# Tuning a three-residue-deep grip: a minibinder against a RES domain, swap by swap

## The starting design and how it sits

The target is a RES domain-containing protein from bacteria, and the binder is a 90-residue minibinder. All structures and binding outcomes here come from a structure prediction model, not from the bench. Whether any of these designs really binds is unknown.

Target sequence: MSLTLWRISKRKYADTAFSGEGARRVGGRWNSRGQGMVYTSGTLSLAALEVFVHMEVEDVATMLAGIRVDVPIEVEIDYLEVAQLPLNWRNIPAPSALAQMGDLWFRSGRTAILAVPSVVIPIEYNYLVNPSHPDFAKLTIESPQPFELDPRLWKV

Starting binder: SLEEELDDIFDAVELAVDFYLFEVKGNPMVGGVPIGEVVLIVADLIEEFEEVFEELLESGKASEKAIRRQRRNLKKAKKQLKDLEEEKAQ

Structure prediction before any mutation:
């Protein structure tokens, strides 16, 4: 059974959305600076929700792209479960332990993909992707497609 | 070349700022990086830009057009840093 992943990015960066350069330079919830991983979701609807919960009304005009990734069944996926996480794992800002766990996985080179619980919908997964892992080449990353959030989401 | 190096540094500034503002700030999936760290990242990139730009000017080989372009890029980068610093102060 194959897996589909989704990443939503600004259209400006859509052609390099899987380079990992943003996370490498800035860091993120599951990575320290220097670890060039890519953040994706298990469904387009989850990806859209993850983007929406942090957008401001001023961001409505932002041109977005959705990028589908097909993961063949032979690509191994590591999983982190809620039971393995610190109690405060959903905090904003995130506890540093999360970045340490993501860094450990990334540097290990064990798999190209690590599934982590979503802070927004904890029974679903977001997926961290290591573009430097050999299995990354096995992924089919489709061309970016225009993506719009439904304008009814912006009702105040 | 020094011009290419300057272009790369400027692109890194723009990427760091845009990644923070769109993907990190307030984002439950990617978030977790305080704005103060991003301010430092951008400030360091601007210092690197200034050092390389000074080297370009001292070389005497850059056209006036290239110098004006890189001055414009530096001004843009400094404005982005100022905007981040204002947001941090909120």
């Amino acid at each position: 059974m194959s897996l589909t992943l989704w990443r939503i990015s600004k259209r400006k960066y859509a052609d390099t959305a899987f380079s990992g350069e943003g996370a490498r330079r800035v860091g993120g919830r599951w990575n320290s600076r220097g670890q060039g991983m890519v953040y994706t979701s298990g469904t387009l609807s989850l990806a859209a929700l993850e983007v929406f919960v942090h957008m401001e009304v001023e961001d409505v005009a932002t041109m977005l792209a959705g990028i589908r990734v097909d993961v063949p069944i032979e690509v191994e996926i590591d999983y982190l479960e809620v039971a393995q996480l610190p109690l405060n794992w959903r905090n904003i800002p995130a506890p540093s332990a999360l970045a340490q766990m993501g860094d450990l996985w990334f540097r290990s080179g064990r798999t190209a993909i690590l599934a982590v619980p979503s802070v927004v919908i904890p029974i679903e997964y977001n997926y961290l992707v290591n573009p430097s892992h050999p299995d990354f080449a096995k992924l089919t990353i489709e061309s970016p497609q225009p993506f719009e959030l439904d304008p009814r989401l912006w009702k105040v | 070349s020094l011009e290419e190096e300057l272009d790369d540094i400027f692109d890194a500034v723009e990427l760091a700022v845009d990644f923070y503002l769109f993907e990190v700030k307030g984002n439950p999936m990617v978030g977790g990086v305080p704005i103060g760290e991003v301010v430092l990242i951008v400030a360091d990139l601007i210092e690197e830009f200034e050092e390389v730009f000074e080297e370009l000017l001292e070389s005497g080989k850059a056209s006036e057009k290239a110098i004006r372009r890189q001055r414009r890029n530096l001004k843009k980068a400094k404005k982005q840093l100022k905007d981040l610093e204002e947001e941090k102060a909120q």

The binder approaches with one face of its first helix, the loop that follows, and a single residue from its second helix. Along helix 1, L15 packs on the target's Y13, E21 and G22, while F19 covers the target's G22, A23 and V26. F22 sits deeper, against the target's S9, K10, V51 and L64. Acids flank this greasy strip: D18 pairs with the target's K12, and E23 with its R7.

The loop, N27 to V33, crosses the target's R29, Y39 and E50. P28 sits among V53, V119 and V120 of the target, M29 rests on Y39, E50 and N126, and V33 covers V26, G27 and G28. From helix 2, I41 touches the target's R33.

Each mutant below is compared with the incumbent, meaning the best design so far.

## The end of helix 1 and the far side of the loop

The first mutant combines G26S, at the end of helix 1, with V33W, at the far end of the loop. Predicted binding is reduced, so the starting design stays the incumbent. G26 only grazes the target's H54, whereas S26 packs against it. W33 keeps all of V33's contacts, adds the target's S32, and hydrogen-bonds to the backbone of the target's V26. Nearby, F22 loses its backbone hydrogen bond to H54. The contact list looks richer, so it doesn't explain the loss, and the pair can't be separated.

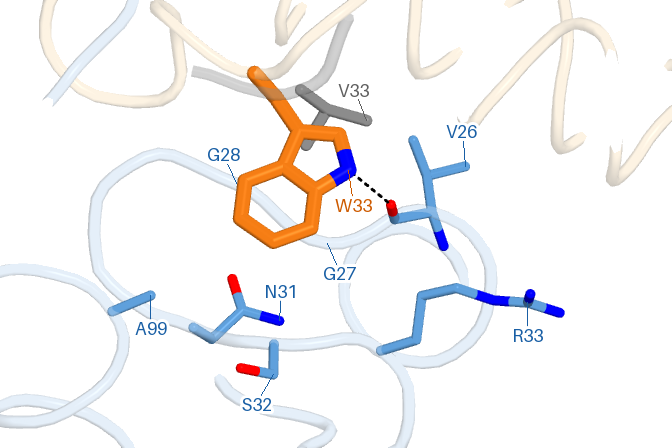
Close-up of V33W, with the old side chain gray, the new one orange, and the target's V26, G27, G28, N31, S32, R33 and A99 in blue. Throughout, dashed lines are the polar contacts of just the one model drawn; only those that persist from model to model count as bonds in the text.

Next comes L15A plus V33M, one swap in the middle of helix 1 and one in the loop. The result is a large predicted loss, and neither swap is kept. L15 had been packing on the target's Y13, E21 and G22, and V33 on V26, G27 and G28. The model doesn't settle on a trustworthy placement for this mutant, so its new contacts can't be read. Alanine is much smaller than leucine, which may weaken the helix's hold, but the double swap leaves the blame open.

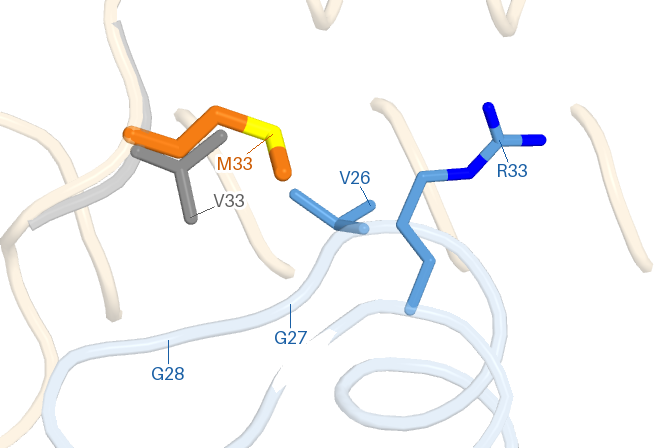
Close-up of V33M beside the target's V26, G27, G28 and R33.

The following mutant carries L21R and G26V, both in the last stretch of helix 1. It brings a predicted gain, and both swaps carry forward into a new incumbent. Neither L21 nor R21 has a steady contact with the target. V26 of the binder, however, packs on the target's H54, which G26 merely brushed. P28 also picks up H54 and E50, while M29 gives up E50 and F22 loses its backbone hydrogen bond to H54. The added nonpolar surface at 26 probably helps, though this mutant alone can't divide the credit.

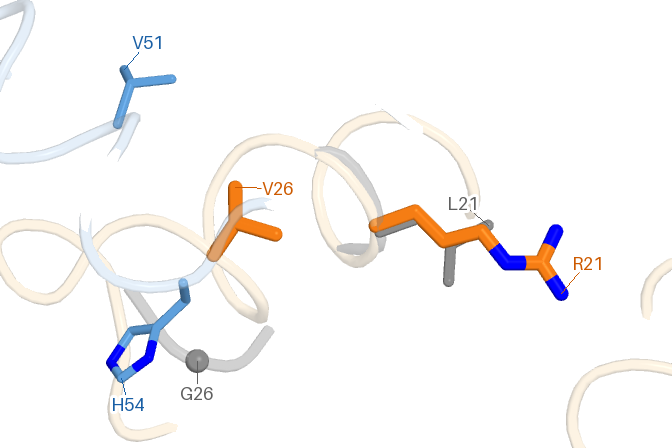
Close-up of G26V and L21R near the target's V51 and H54, with the old binder laid onto the new pose.

## Helix 1 against the target's R25 and V26

A16L changes a small residue on the helix face, next to L15. It costs a lot: the predicted loss is large, and A16 stays. A16 sits close to the target's V26 with little real contact. L16 does pack on that valine, but neighboring L15 loses its contact with the target's G22. Leucine is probably too bulky for the space here, so the contact it makes comes at a neighbor's expense.

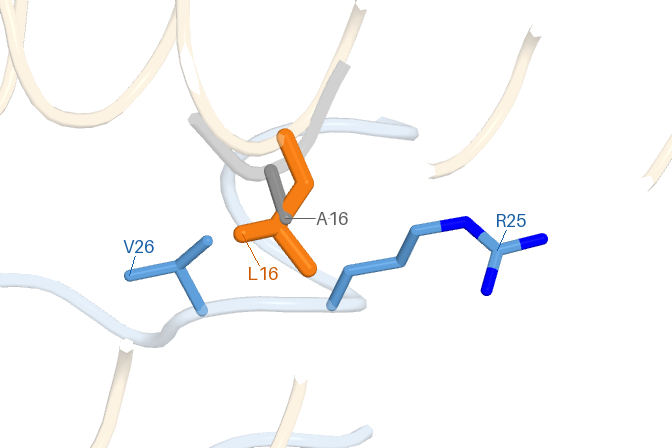
Close-up of A16L beside the target's R25 and V26.

## The middle of the loop

V30R puts a long, charged side chain at the center of the loop. Predicted binding is reduced, and V30 is retained. V30 packs on the target's Y39 and pairs backbone to backbone with R29. R30 preserves both and adds a side-chain hydrogen bond to the backbone of Y39, but it also lies close to the target's R7. Two positive charges repel, which likely contributes to the loss.

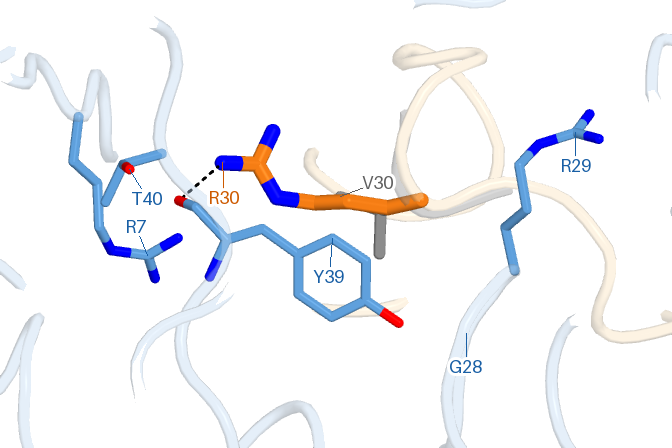
Close-up of V30R beside the target's R7, G28, R29, Y39 and T40.

## The greasy face of helix 1, with a touch of helix 2

Here L15F, in helix 1, is paired with I41M, in helix 2. The mutant takes a large predicted loss, and the incumbent is unchanged. F15 reaches the same target residues as L15 did (Y13, E21 and G22), and M41 still packs on R33. What disappears is G31's backbone pairing with the target's R29, out in the loop. The listed contacts don't show why the penalty is so large, or which swap causes it.

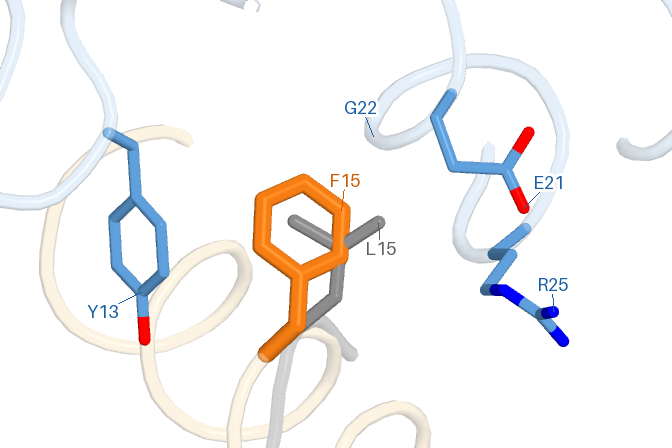
Close-up of L15F beside the target's Y13, E21, G22 and R25.

F19M sits one helical turn further along. This is another large predicted loss, so F19 remains. The phenylalanine packs on the target's G22, A23 and V26; the methionine holds G22 and V26 but lets go of A23. A flexible, unbranched chain probably fills this spot less well than a flat aromatic ring.

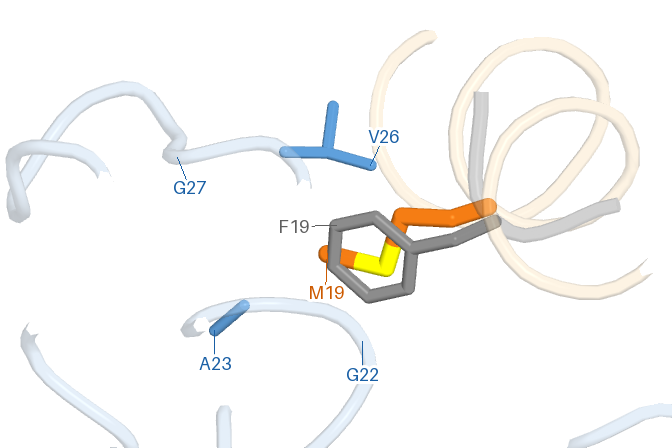
Close-up of F19M beside the target's G22, A23, V26 and G27.

## The loop's glycine and proline

G32Y places a large aromatic side chain where the loop had none. Predicted binding falls far below the incumbent's, and G32 is kept. Y32 does find new partners, packing on the target's P93 and A94, which the glycine scarcely met. Meanwhile G31 loses its backbone pairing with the target's R29, and V33 trades G28 for V26. The likely reading is that the bulky ring disturbs the loop around it.

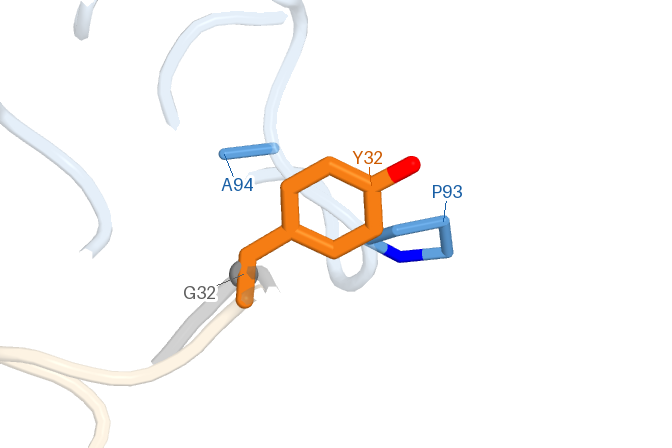
Close-up of G32Y beside the target's P93 and A94.

P28K alters the proline near the start of the loop. The outcome is a large predicted loss; P28 stays. P28 touches the target's E50, V53, H54, V119 and V120, and its backbone hydrogen-bonds to R29. K28 keeps that hydrogen bond along with V53, H54 and V120, and it gains I92, but it drops E50 and V119. A charged side chain is probably a poor match for a spot lined with so many valines.

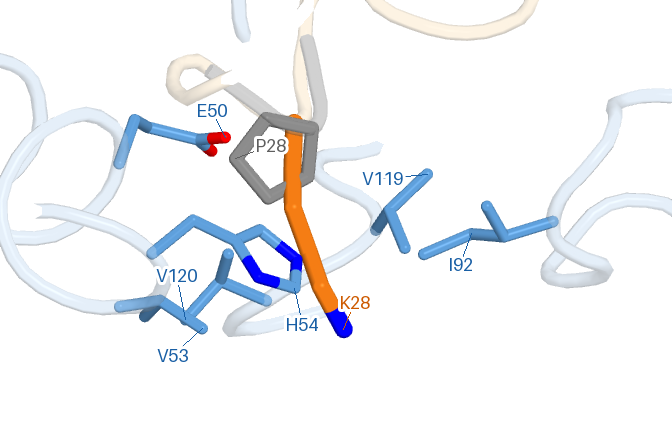
Close-up of P28K beside the target's E50, V53, H54, I92, V119 and V120.

P28L tries a nonpolar side chain at the same position. It too brings a large predicted loss, and the proline survives again. L28 ends up elsewhere, on the target's Y39, T40 and E50, and the backbone hydrogen bond to R29 is gone. M29 loses its own backbone hydrogen bond to E50 and its contact with T40. Since leucine is as greasy as the spot could ask for, charge can't be the whole story; proline's compact, rigid shape probably matters as well.

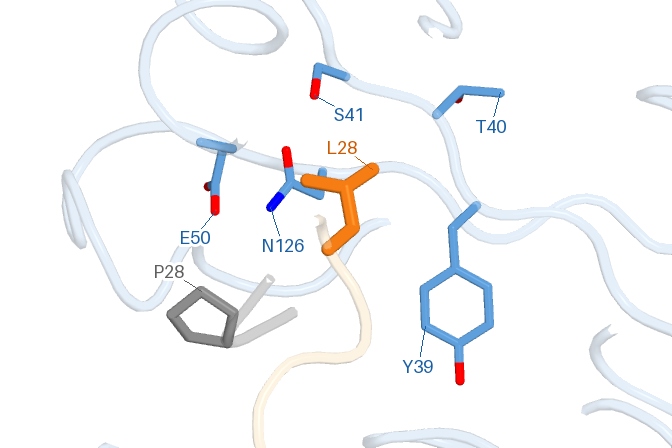
Close-up of P28L beside the target's Y39, T40, S41, E50 and N126, with the old binder laid onto the new pose.

## Back along helix 1

V26G restores the original glycine at the helix end while leaving R21 in place. Predicted binding is reduced, so V26 stays. G26 only skims the target's H54 and I92, and P28 loses its packing on E50 and H54. F22 does recover its backbone hydrogen bond to H54, and M29 its contact with E50. This mutant isolates position 26: with R21 present, valine is predicted to be better than glycine, probably because it offers a nonpolar side chain where glycine has none.

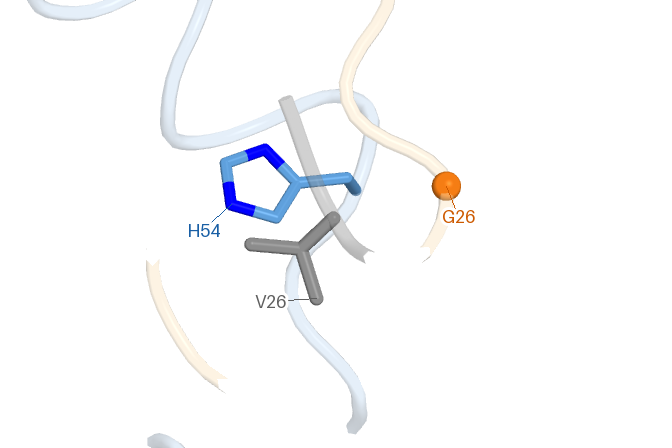
Close-up of V26G beside the target's H54, with the old binder laid onto the new pose.

A16V returns to the small residue beside L15. This time there is a predicted gain, and V16 joins the incumbent. A16 barely meets the target's V26, while V16 packs on both R25 and V26. Set beside the leucine mutant, this suggests a size limit: there is room for a little more nonpolar bulk than alanine, but not for leucine.

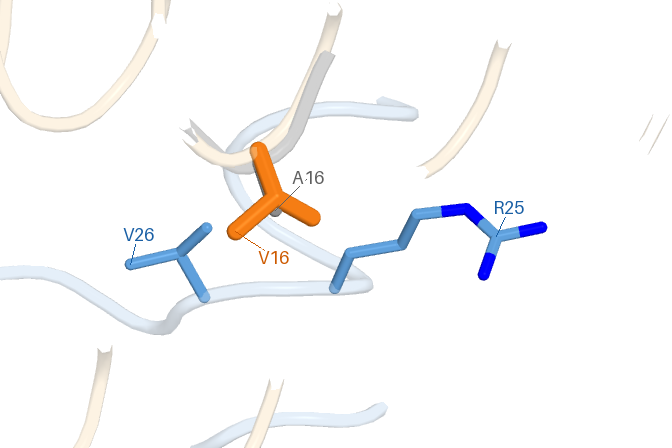
Close-up of A16V beside the target's R25 and V26.

F19W swaps one aromatic for a larger one. Predicted binding is reduced, and F19 holds its place. W19 touches the same three target residues, G22, A23 and V26, but L15 loses its contact with G22. The wider ring system probably crowds its neighbor, which fits with phenylalanine being the better size here.

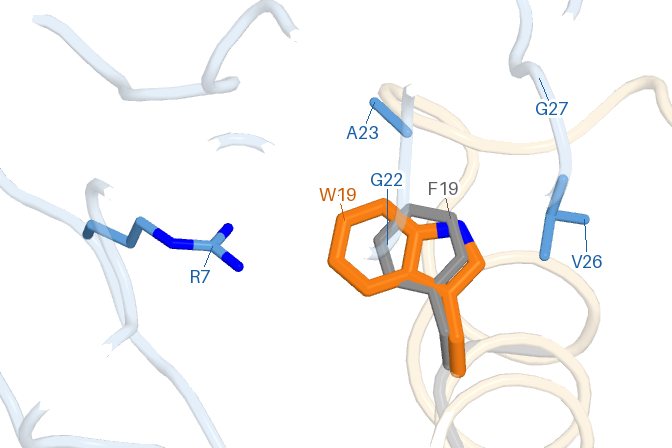
Close-up of F19W beside the target's R7, G22, A23, V26 and G27.

L15I exchanges leucine for its branched isomer. Predicted binding is essentially unchanged, and L15 is kept. I15 packs only on the target's E21, giving up Y13 and G22. E14's backbone hydrogen bond to Y13 also goes, as does the packing of the binder's V26 on the target's V51. Those losses would suggest a weaker design, so the contacts don't account for the tie.

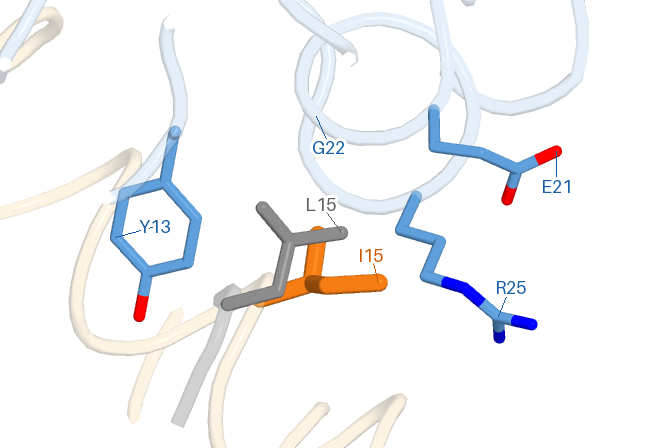
Close-up of L15I beside the target's Y13, E21, G22 and R25.

## The loop over Y39 and E50

N27R changes the first residue of the loop. It gives a predicted gain, and R27 carries forward. N27 packs only on the target's E50. R27 keeps that contact, adds V51, and its side chain hydrogen-bonds to the backbones of I8 and Y39. It also lies near the target's R7, an unfavorable pairing of like charges. The new hydrogen bonds, along with the acidic E50 close by, probably outweigh that cost.

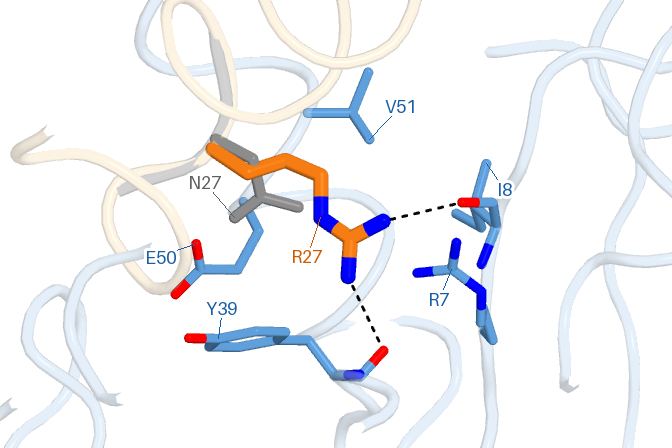
Close-up of N27R beside the target's R7, I8, Y39, E50 and V51.

M29I alters the loop residue two places on. Predicted binding is reduced, and M29 stays. I29 retains the target's Y39, E50 and N126 and the backbone hydrogen bond to E50, but it loses T40. R27 also loses its hydrogen bond to the backbone of I8. Isoleucine is shorter than methionine, so it probably can't cover as much of this surface.

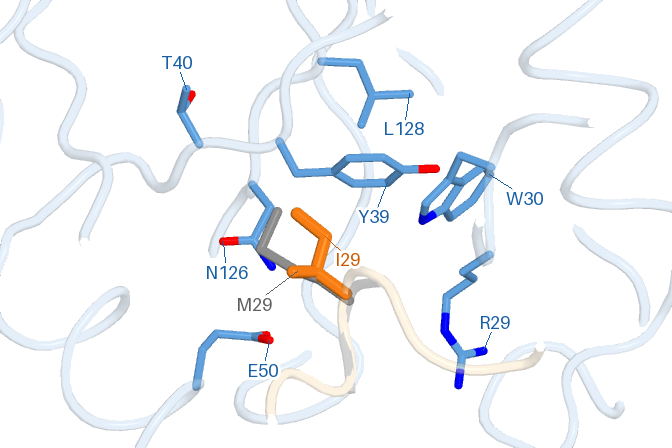
Close-up of M29I beside the target's R29, W30, Y39, T40, E50, N126 and L128.

The best design overall is therefore the start plus A16V, L21R, G26V and N27R, with a large predicted gain over the starting binder.

Final binder: SLEEELDDIFDAVELVVDFYRFEVKVRPMVGGVPIGEVVLIVADLIEEFEEVFEELLESGKASEKAIRRQRRNLKKAKKQLKDLEEEKAQ

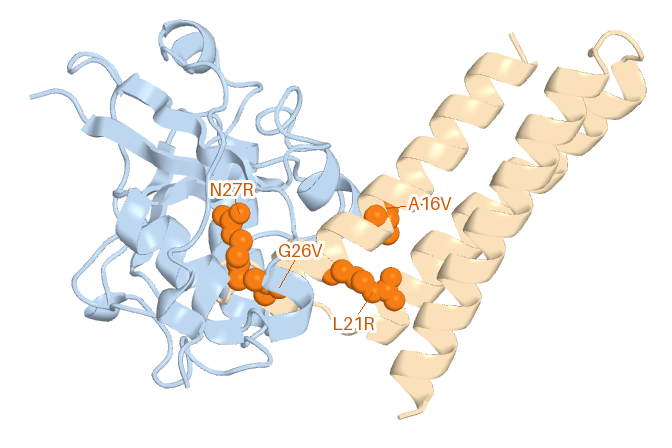
The whole final complex, with the target pale blue, the binder pale orange, and the side chains that differ from the start shown as orange spheres.

## What this target wants from a binder

The predictions favor a snug nonpolar strip along helix 1. Position 19 wants phenylalanine: methionine and tryptophan both lose ground against the target's G22, A23 and V26. Position 16 wants valine, with alanine a step behind and leucine too much. At 15, leucine and isoleucine come out level; alanine and phenylalanine appear only in losing pairs, so the case against them is suggestive. F22 fills the deeper spot by the target's V51 and L64, but it is never varied.

At the helix end, valine at 26 is favored over glycine. R21 comes along with it, and its own contribution remains unknown.

In the loop, keep P28, since both a charged and a greasy replacement fare far worse. Keep M29 for its reach across Y39, T40 and E50, V30 for its nonpolar contact with Y39, and G32 for its lack of bulk. Arginine suits position 27, where it can reach backbone on the target, but not position 30, so nearness to the target's R7 isn't decisive by itself. V33 and I41 are challenged only in pairs, which makes keeping them sensible rather than proven.

The target's R7, K10 and K12 form a basic patch, and the binder's E14, D18 and E23 answer it with acids. These are untested, but the charges match and there is good reason to leave them alone.

What to avoid is bulk that makes a new contact by pushing a neighbor off an old one. A16L and G32Y both gain contacts, and both are predicted to bind far worse.